The binder covers a patch on a cupin domain-containing protein from Pseudomonadota, where nonpolar side chains on the strands lie beside two stretches of loop. It is an 83-residue helical minibinder. All structures and binding effects described here are computed, and only experiments could confirm them.

Target sequence: MAIPAWLWLPATANAAPETPGVRVQTLLKSTTSWDKTGYTAYPSGTPELAVLRITIAPNTTLGWHTHPIPNAAYVETGELTVERADSGASKTYVAGQVLPELVDIAHRGITGDKGADLIVFYASTPGKPLAVPATVPSAPASLKAASE

Starting binder: GHIERARRLIERVVRKLAEGKLTREAIEELLEFLVEHISEDEVDEVQILMALFGGEDPETAEFLRRLFDEFKRRKMEKRARRR

Predicted complex (target, then binder):
């Protein structure tokens, strides 16, 4: 039995609406940070939602820091490489992606020649810092080898 | 704006710390600026700036942690006096 070719043609030229203007796309759904470390819990107490726009200049290496609370960063423009201090693991995110960040683990961000504009959501509670500077020894040799 | 001014002042203080030239007066000047000009809504922006300026130097990271704690303490104290 032959099925006519027009039966499976896309309806793009038809432009027929089905449901009024709603599209859904998952940008992030994860129980782990970008390096596969499991999240443990949201902070207890009253939720305090914080959303920051963070603009990072081109070719910038940010300081080592930790977050005591879950957070996720949407890369609006540019490119961000995140690096974990103790392992040297890293991952690069580009515009349109969302990174699930590390909690209570020292890490930093590094930008390329376009810099980065981020929108960061923090699932915090009153009294918790959003970030804390971290004391970290010199970068491990394994990280340097991996970046080459 | 005052966040950009805060960024420049923090950067200057961190540079002086690294050079062994940081004075108590410079620290007080930065803290007074932050308390007087950074609104309650902008405290998190300053916190992020200080966390991101930490670099690889443990002394700088500890200094910035203590600096932010003192800024928060003074901000809270000023708020309590106005009640």
């Amino acid at each position: 039995m032959a099925i006519p070719a027009w039966l499976w043609l896309p309806a793009t030229a038809n432009a027929a609406p089905e449901t009024p203007g709603v599209r859904v796309q998952t940008l992030l759904k994860s129980t782990t940070s970008w390096d596969k470390t499991g999240y443990t819990a949201y902070p207890s107490g009253t939720p305090e939602l914080a959303v920051l726009r963070i603009t990072i200049a081109p070719n910038t290496t940010l300081g080592w820091h930790t977050h005591p609370i879950p957070n996720a960063a949407y890369v609006e423009t540019g490119e961000l490489t995140v690096e974990r201090a103790d392992s040297g693991a890293s991952k690069t995110y580009v515009a349109g992606q969302v990174l699930p960040e590390l909690v209570d683990i020292a890490h930093r961000g590094i930008t390329g020649d376009k810099g980065a504009d981020l929108i960061v959501f923090y699932a915090s509670t009153p009294g918790k810092p959003l970030a804390v500077p971290a004391t970290v020894p010199s970068a491990p040799a394994s990280l340097k080898a991996a970046s080459e | 704006g005052h966040i950009e001014r805060a960024r420049r002042l923090i950067e200057r203080v961190v540079r002086k710390l690294a050079e062994g030239k940081l004075t108590r007066e410079a620290i007080e000047e930065l803290l007074e600026f932050l308390v007087e000009h950074i609104s309650e809504d902008e405290v998190d922006e300053v916190q992020i700036l200080m966390a991101l300026f930490g670099g690889e130097d443990p002394e700088t990271a500890e200094f910035l942690r203590r600096l932010f704690d003192e800024f928060k303490r003074r901000k809270m104290e000023k708020r309590a006096r106005r009640r």

The patch includes the target's strand residue Leu52, a loop around Leu62 and His65, and a second loop from Pro129 to Thr135. The binder faces it with helices 3 and 4. Each variant is made from, and compared with, the incumbent, meaning the best design so far.

## Variant 1

The binder receives Ala51→Leu + Ala61→Ile + Arg65→Pro. Ala51, in helix 3, rests against the target's Ala131, Val132 and Pro133. In helix 4, Ala61 meets target Thr135 and Arg65 grazes Pro133.

Predicted affinity following these replacements turns out lower. No reliable bound arrangement emerges. Larger side chains may crowd the loop, and proline tends to disrupt a helix, but the effects cannot be separated.

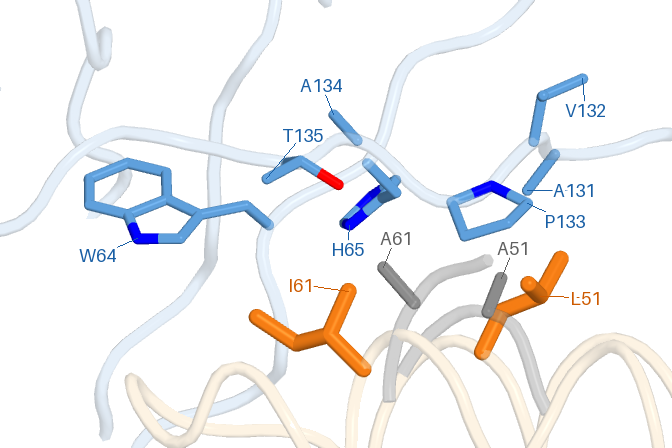
Ala51→Leu and Ala61→Ile near target His65 and Ala131 to Thr135, with old side chains gray, new ones orange and target residues blue. In every panel, a dashed line is a polar contact in that particular model; the text counts only contacts that most of the models share.

## Variant 2

Next comes Gln47→Tyr + Ala51→Asp + Arg65→Tyr. The binder's Gln47, in helix 3, touches target Pro129 and hydrogen-bonds to the backbone of Leu130. Ala51 and Arg65 again start beside target Pro133.

This variant shows poorer predicted binding, and its placement is uncertain. Possible costs include losing the glutamine's hydrogen bond and burying a charge among nonpolar groups.

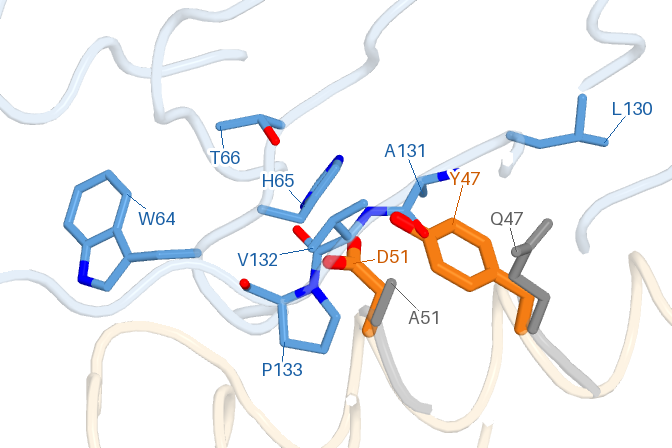
Ala51→Asp and Gln47→Tyr, laid onto the earlier design's pose, near target His65 and Leu130 to Pro133.

## Variant 3

Glu45→Ala + Leu52→Phe alters helix 3. Glu45 has no consistent target contact. The binder's Leu52 lies against target Leu62 and His65, and its backbone hydrogen-bonds to that of Gly63.

The pair may render the binder far more potent than the incumbent, by prediction, and both replacements are carried forward. Phe52 keeps the leucine's contacts and also reaches target Ile54, while Ala45 brushes target Leu52. The ring plausibly fills a nonpolar recess more fully, although removing the glutamate may contribute too.

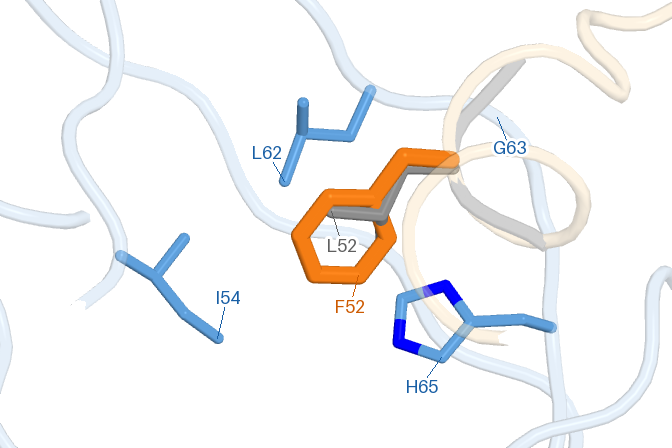
Leu52→Phe among target Ile54, Leu62, Gly63 and His65.

## Variant 4

Gln47→Glu puts a charge on the binder residue that touches target Pro129 and bonds to the Leu130 backbone.

Computed affinity turns out essentially unchanged, so the incumbent stays. Glu47 preserves both interactions, and the binder's Asp44 no longer sits close to the similarly charged target Glu48. Glutamine and glutamate share a length and can both accept a hydrogen bond, which may be what matters here.

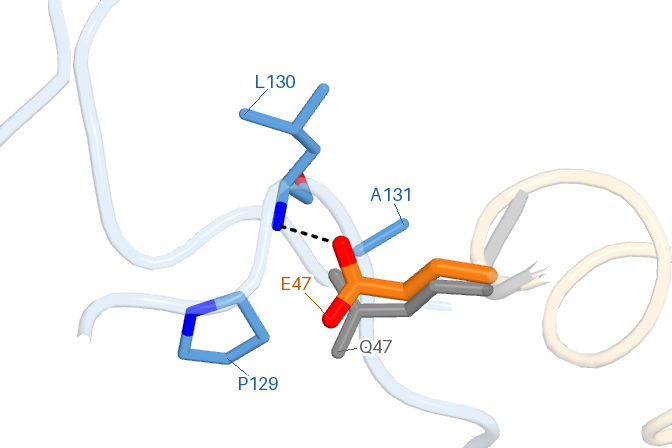
Gln47→Glu beside target Pro129, Leu130 and Ala131.

## Variant 5

In Ile48→Leu + Arg65→Asp, the outgoing isoleucine of helix 3 nestles against target Leu52, Tyr122 and Leu130. Arg65 now lies along target Val132 and Pro133, bonding to the latter's backbone.

The variant shows much poorer modelled binding and is dropped. Leu48 shifts to target Ile54 and Ala131, Asp65 only skims Pro133, and the binder's Gln47 loses both its interactions. Altered branching at 48 may unseat the helix, while aspartate is short and cannot donate arginine's hydrogen bond. Either could be responsible.

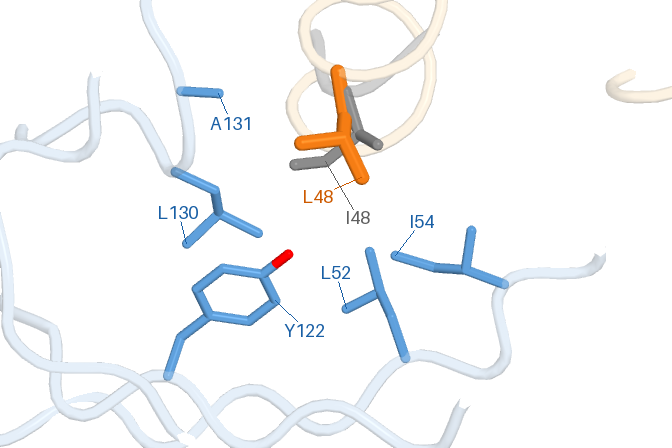
Ile48→Leu with target Leu52, Ile54, Tyr122, Leu130 and Ala131.

## Variant 6

The replacements are Ile48→Leu + Phe52→Lys + Ala61→Val. Binder Ile48 contacts target Leu52, Tyr122 and Leu130; Phe52 contacts Ile54, Leu62, Gly63 and His65; and Ala61 lightly meets Pro133 to Thr135.

Together they are expected to leave the binder far less potent than the incumbent. The complex cannot be modelled with confidence. A charged lysine in the ring's nonpolar surroundings is a likely liability, though it is not tested alone.

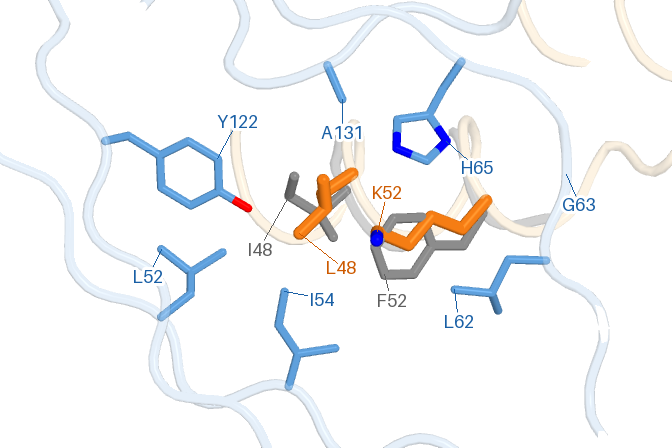
Phe52→Lys and Ile48→Leu near target Leu52, Ile54, Leu62, His65 and Tyr122.

## Variant 7

Pro58→Ala + Ala61→Asn + Arg65→Asp reworks helix 4. Pro58 leans on target Thr135, Ala61 grazes Pro133 to Thr135, and Arg65 covers Val132 and bonds to Pro133.

Predicted affinity turns out lower, and the incumbent remains. Asn61 hydrogen-bonds to target Thr135 and the Ala134 backbone, and binder Gly54 gains a backbone bond with Trp64. However, Ala58 and Asp65 make only slight contact, and binder Glu56 loses its salt bridge to target Arg108. The new hydrogen bonds apparently do not repay these losses.

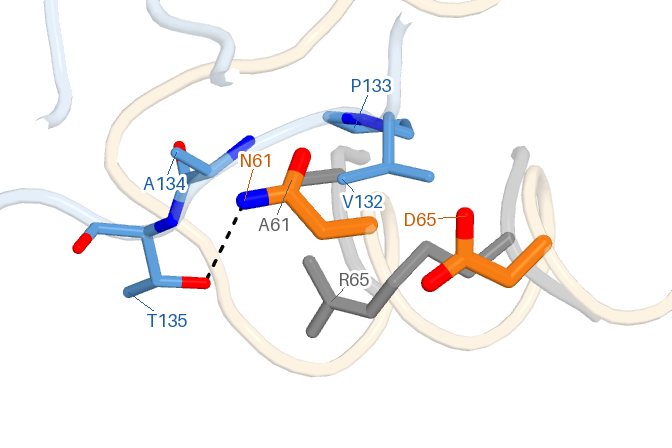
Ala61→Asn and Arg65→Asp along target Val132 to Thr135.

## Variant 8

Ala51→Met + Gly55→Ile enlarges two small binder residues. Ala51 faces target Ala131 to Pro133, while Gly55, in the loop after helix 3, brushes Gly63 and Trp64.

This variant shows far poorer predicted binding, with no dependable placement. Methionine may not fit at 51, or the turn may need backbone angles that glycine adopts more easily than isoleucine.

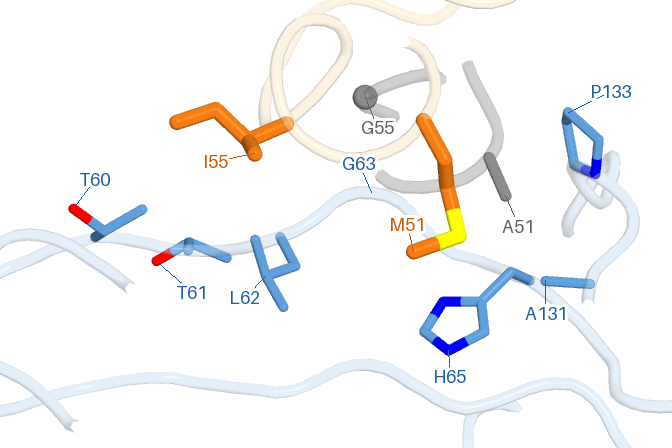
Ala51→Met and Gly55→Ile near target Thr60 to Gly63, His65, Ala131 and Pro133.

## Variant 9

The binder takes His37→Glu + Ala61→Asn + Lys72→Gln. His37, in helix 2, makes no lasting target contact. In helix 4, Ala61 skims target Pro133 to Thr135 and Lys72 skims Gly127.

The model suggests these make the binder more potent, and all three enter the incumbent. The new residues themselves touch little, with Asn61 adding only a light contact with target Trp64. Elsewhere, binder Ala51 gains target His65, Leu64 gains Pro133 and Phe68 gains Pro129, while Gln47 loses its hydrogen bond, Ile48 loses Leu52 and Pro58 loses Thr135. The binder seems to settle differently, but the contacts do not clearly explain the gain.

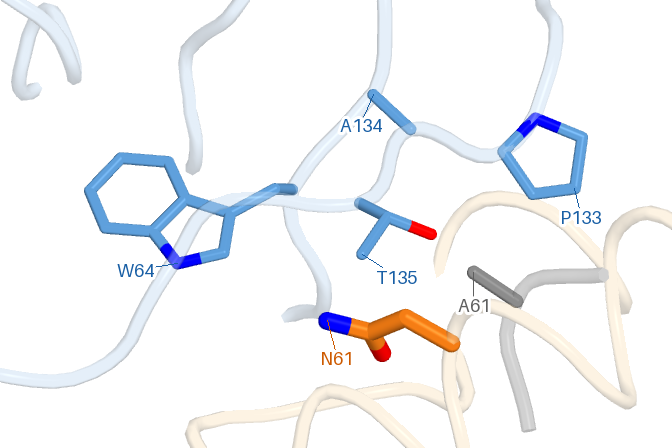
Ala61→Asn beside target Trp64 and Pro133 to Thr135.

## Variant 10

Arg65→Met replaces the binder side chain lying across target Val132 and Pro133.

Modelled affinity turns out about the same, and arginine is retained. Met65 contacts target Pro133, Ala134 and Thr135, while binder Leu64 loses Pro133. Positive charge therefore looks dispensable, and a long, flexible side chain may be enough.

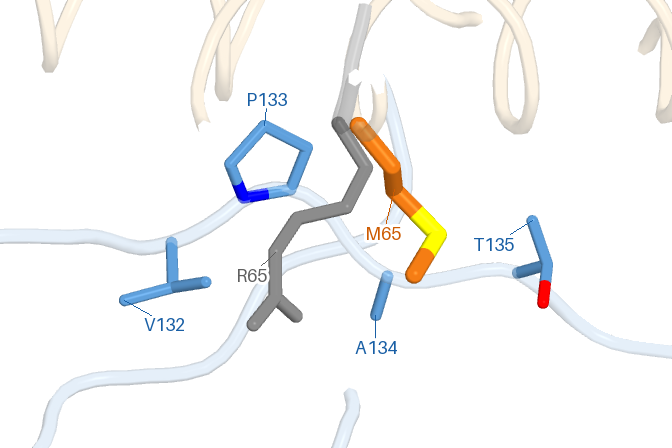
Arg65→Met along target Val132 to Thr135.

## Variant 11

Phe68→Ile changes a helix 4 residue whose ring spans target Pro129, Ala131, Val132 and Pro133.

The variant shows much weaker computed binding and is set aside. Ile68 reaches only Pro133. Binder Ala51 loses target His65 and Arg65 loses Val132, and gains at Ile48 and an Arg65 hydrogen bond do not compensate. Being nonpolar seems insufficient without the reach to cover this loop.

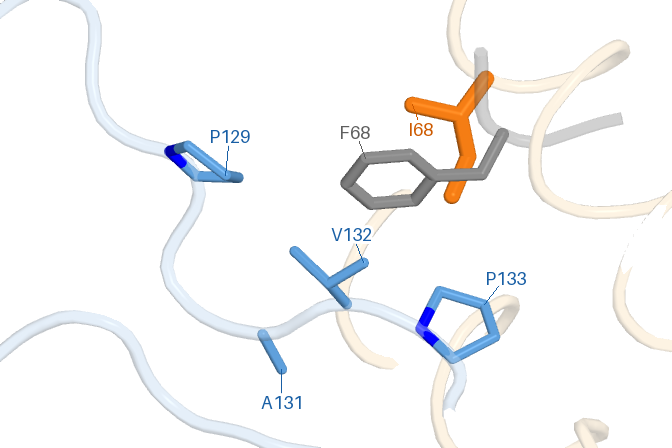
Phe68→Ile facing target Pro129 and Ala131 to Pro133.

## Variant 12

Here the replacements are Ala51→Ile + Phe52→Leu + Asn61→Ala. Binder Ala51 sits between target His65 and Ala131 to Pro133, Phe52 meets Ile54, Leu62, Gly63 and His65, and Asn61 grazes Trp64 and Pro133 to Thr135.

They are predicted to make the binder far less potent than the incumbent. Ile51 keeps the alanine's partners and adds a backbone bond to target Gly63, but binder Leu52 retains only Leu62, and Ala61 falls out of contact. The binder's Leu64, Arg65 and Phe68 each lose a partner. A poorly filled recess and a wedge at 51 could both contribute.

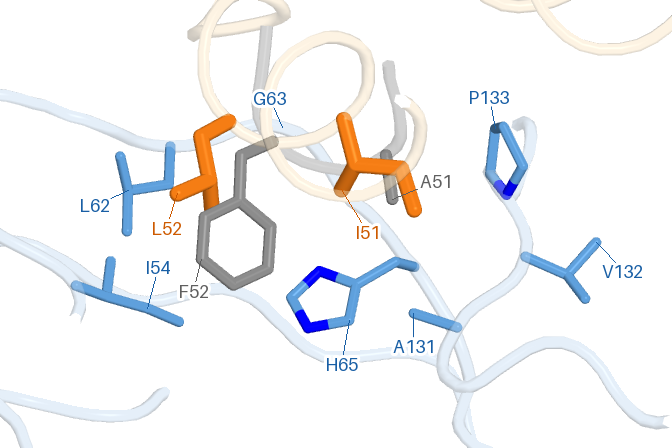
Ala51→Ile and Phe52→Leu among target Ile54, Leu62, Gly63, His65 and Ala131 to Pro133.

## Variant 13

Ala51→Val + Phe52→Tyr modestly enlarges the same binder neighbors, the first touching target His65 and Ala131 to Pro133, the second Ile54, Leu62, Gly63 and His65.

Predicted affinity turns out lower, leaving the incumbent in place. Both positions keep their partners, but binder Leu64 loses target Pro133 and Arg65 loses Val132. Valine may nudge the loop away from helix 4, or the tyrosine hydroxyl may be costly to bury.

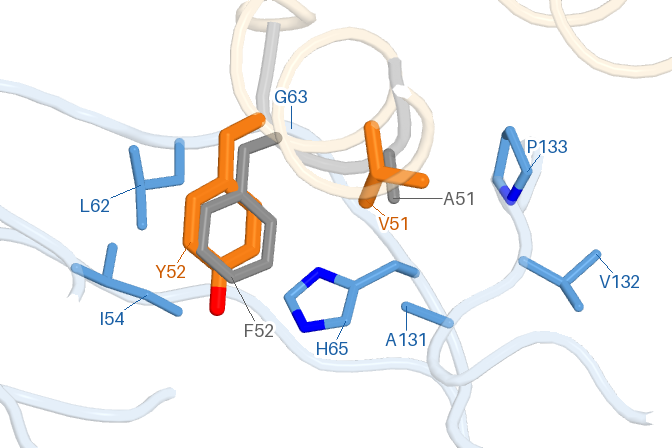
Ala51→Val and Phe52→Tyr among target Ile54, Leu62, Gly63, His65 and Ala131 to Pro133.

## Variant 14

Asn61→Phe + Phe68→Met changes helix 4, where Asn61 lightly meets target Trp64 and Pro133 to Thr135, and Phe68 covers Pro129 and Ala131 to Pro133.

This variant shows far poorer expected binding, and no trustworthy complex results. Losing the ring at 68 is a plausible cause, given variant 11, but added bulk at 61 may also interfere.

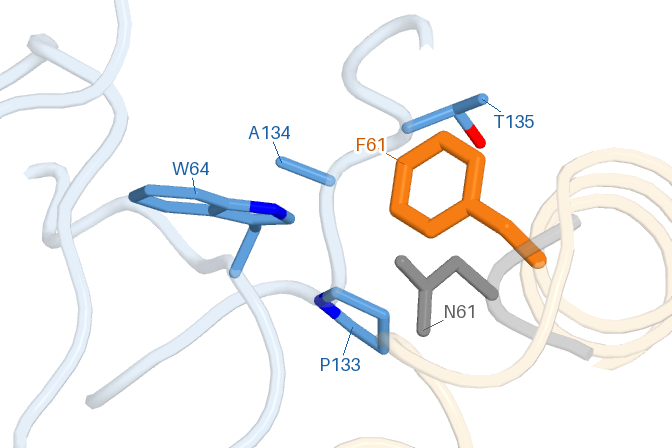
Asn61→Phe, laid onto the earlier design's pose, near target Trp64 and Pro133 to Thr135.

## Variant 15

Phe68→Arg exchanges the binder's ring over target Pro129 and Ala131 to Pro133 for a long, charged side chain.

The replacement is predicted to reduce potency, so phenylalanine stays. Arg68 keeps every partner except target Ala131. Binder Arg65 loses Val132, although Ile48 regains target Leu52 and Glu62 bonds to Thr135. The penalty is smaller than with isoleucine, suggesting that length recovers part of what a flat, nonpolar ring provides.

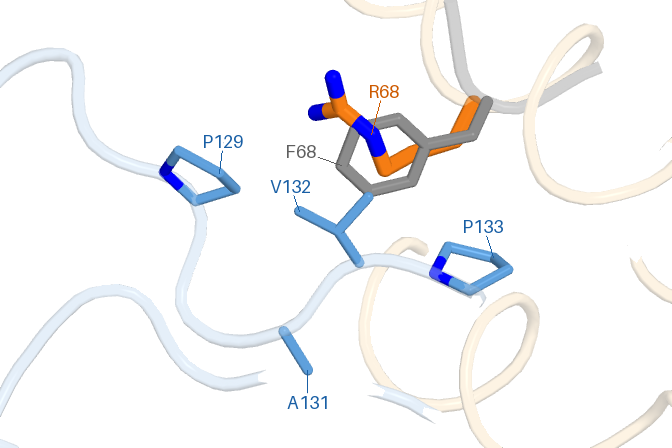
Phe68→Arg facing target Pro129 and Ala131 to Pro133.

## Variant 16

Asp44→Gly removes a helix 3 side chain that touches target Leu130 and lies near the negatively charged target Glu48.

Computed affinity turns out higher, and this variant becomes the incumbent. Gly44 only brushes target Leu52 and Leu130. Binder Gln47 recovers its hydrogen bond and Ile48 regains target Leu52 and Tyr122, although Ala51 loses Val132 and Glu56 loses its salt bridge. Relief of charge repulsion probably helps, perhaps along with extra room for the helix to settle.

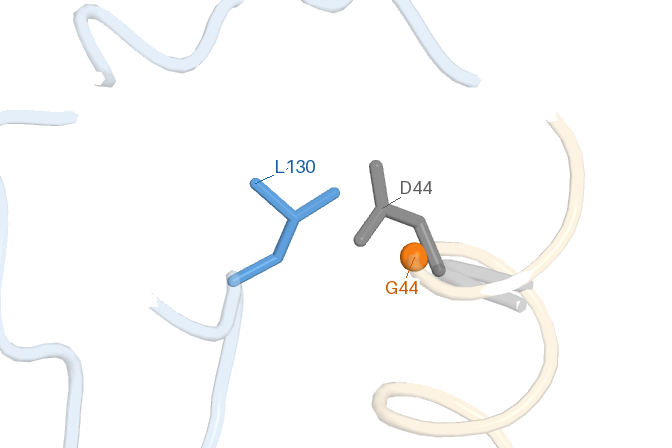
Asp44→Gly beside target Leu130.

## The resulting design and the target's preferences

The best design overall is variant 16, carrying His37→Glu + Asp44→Gly + Glu45→Ala + Leu52→Phe + Ala61→Asn + Lys72→Gln. It is predicted to bind far better than the starting binder, with a confidently modelled interface.

Final binder: GHIERARRLIERVVRKLAEGKLTREAIEELLEFLVEEISEDEVGAVQILMAFFGGEDPETNEFLRRLFDEFQRRKMEKRARRR

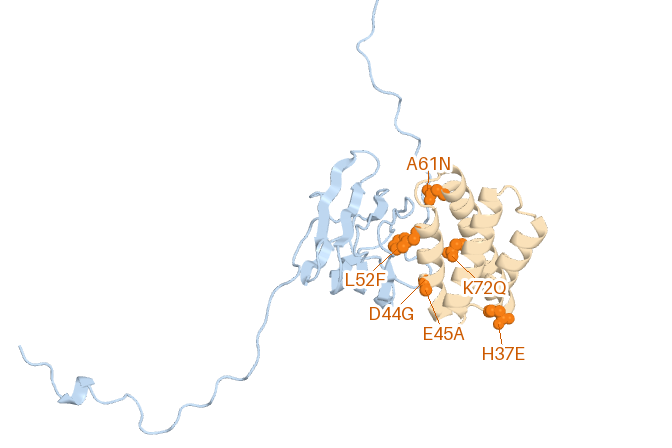
The final complex, with the target pale blue, the binder pale orange and side chains that differ from the start as orange spheres.

The predictions favor a nonpolar core built around two binder phenylalanines. Phe68, the better established, covers target Pro129 and Ala131 to Pro133, while Phe52 sits against Ile54, Leu62 and His65. They also favor keeping Ile48 against target Leu52, Tyr122 and Leu130, and a small alanine at 51 between the loops, although neither position is varied alone.

At the edges, binder position 47 accepts glutamine or glutamate for bonding to the target's Leu130 backbone, and position 65 accepts a long side chain such as arginine or methionine. Position 44 does better as glycine than as an aspartate near target Glu48. The predictions argue against giving up the ring at 68 and, more tentatively, against bulk or charge at 51, lysine at 52 and aspartate at 65.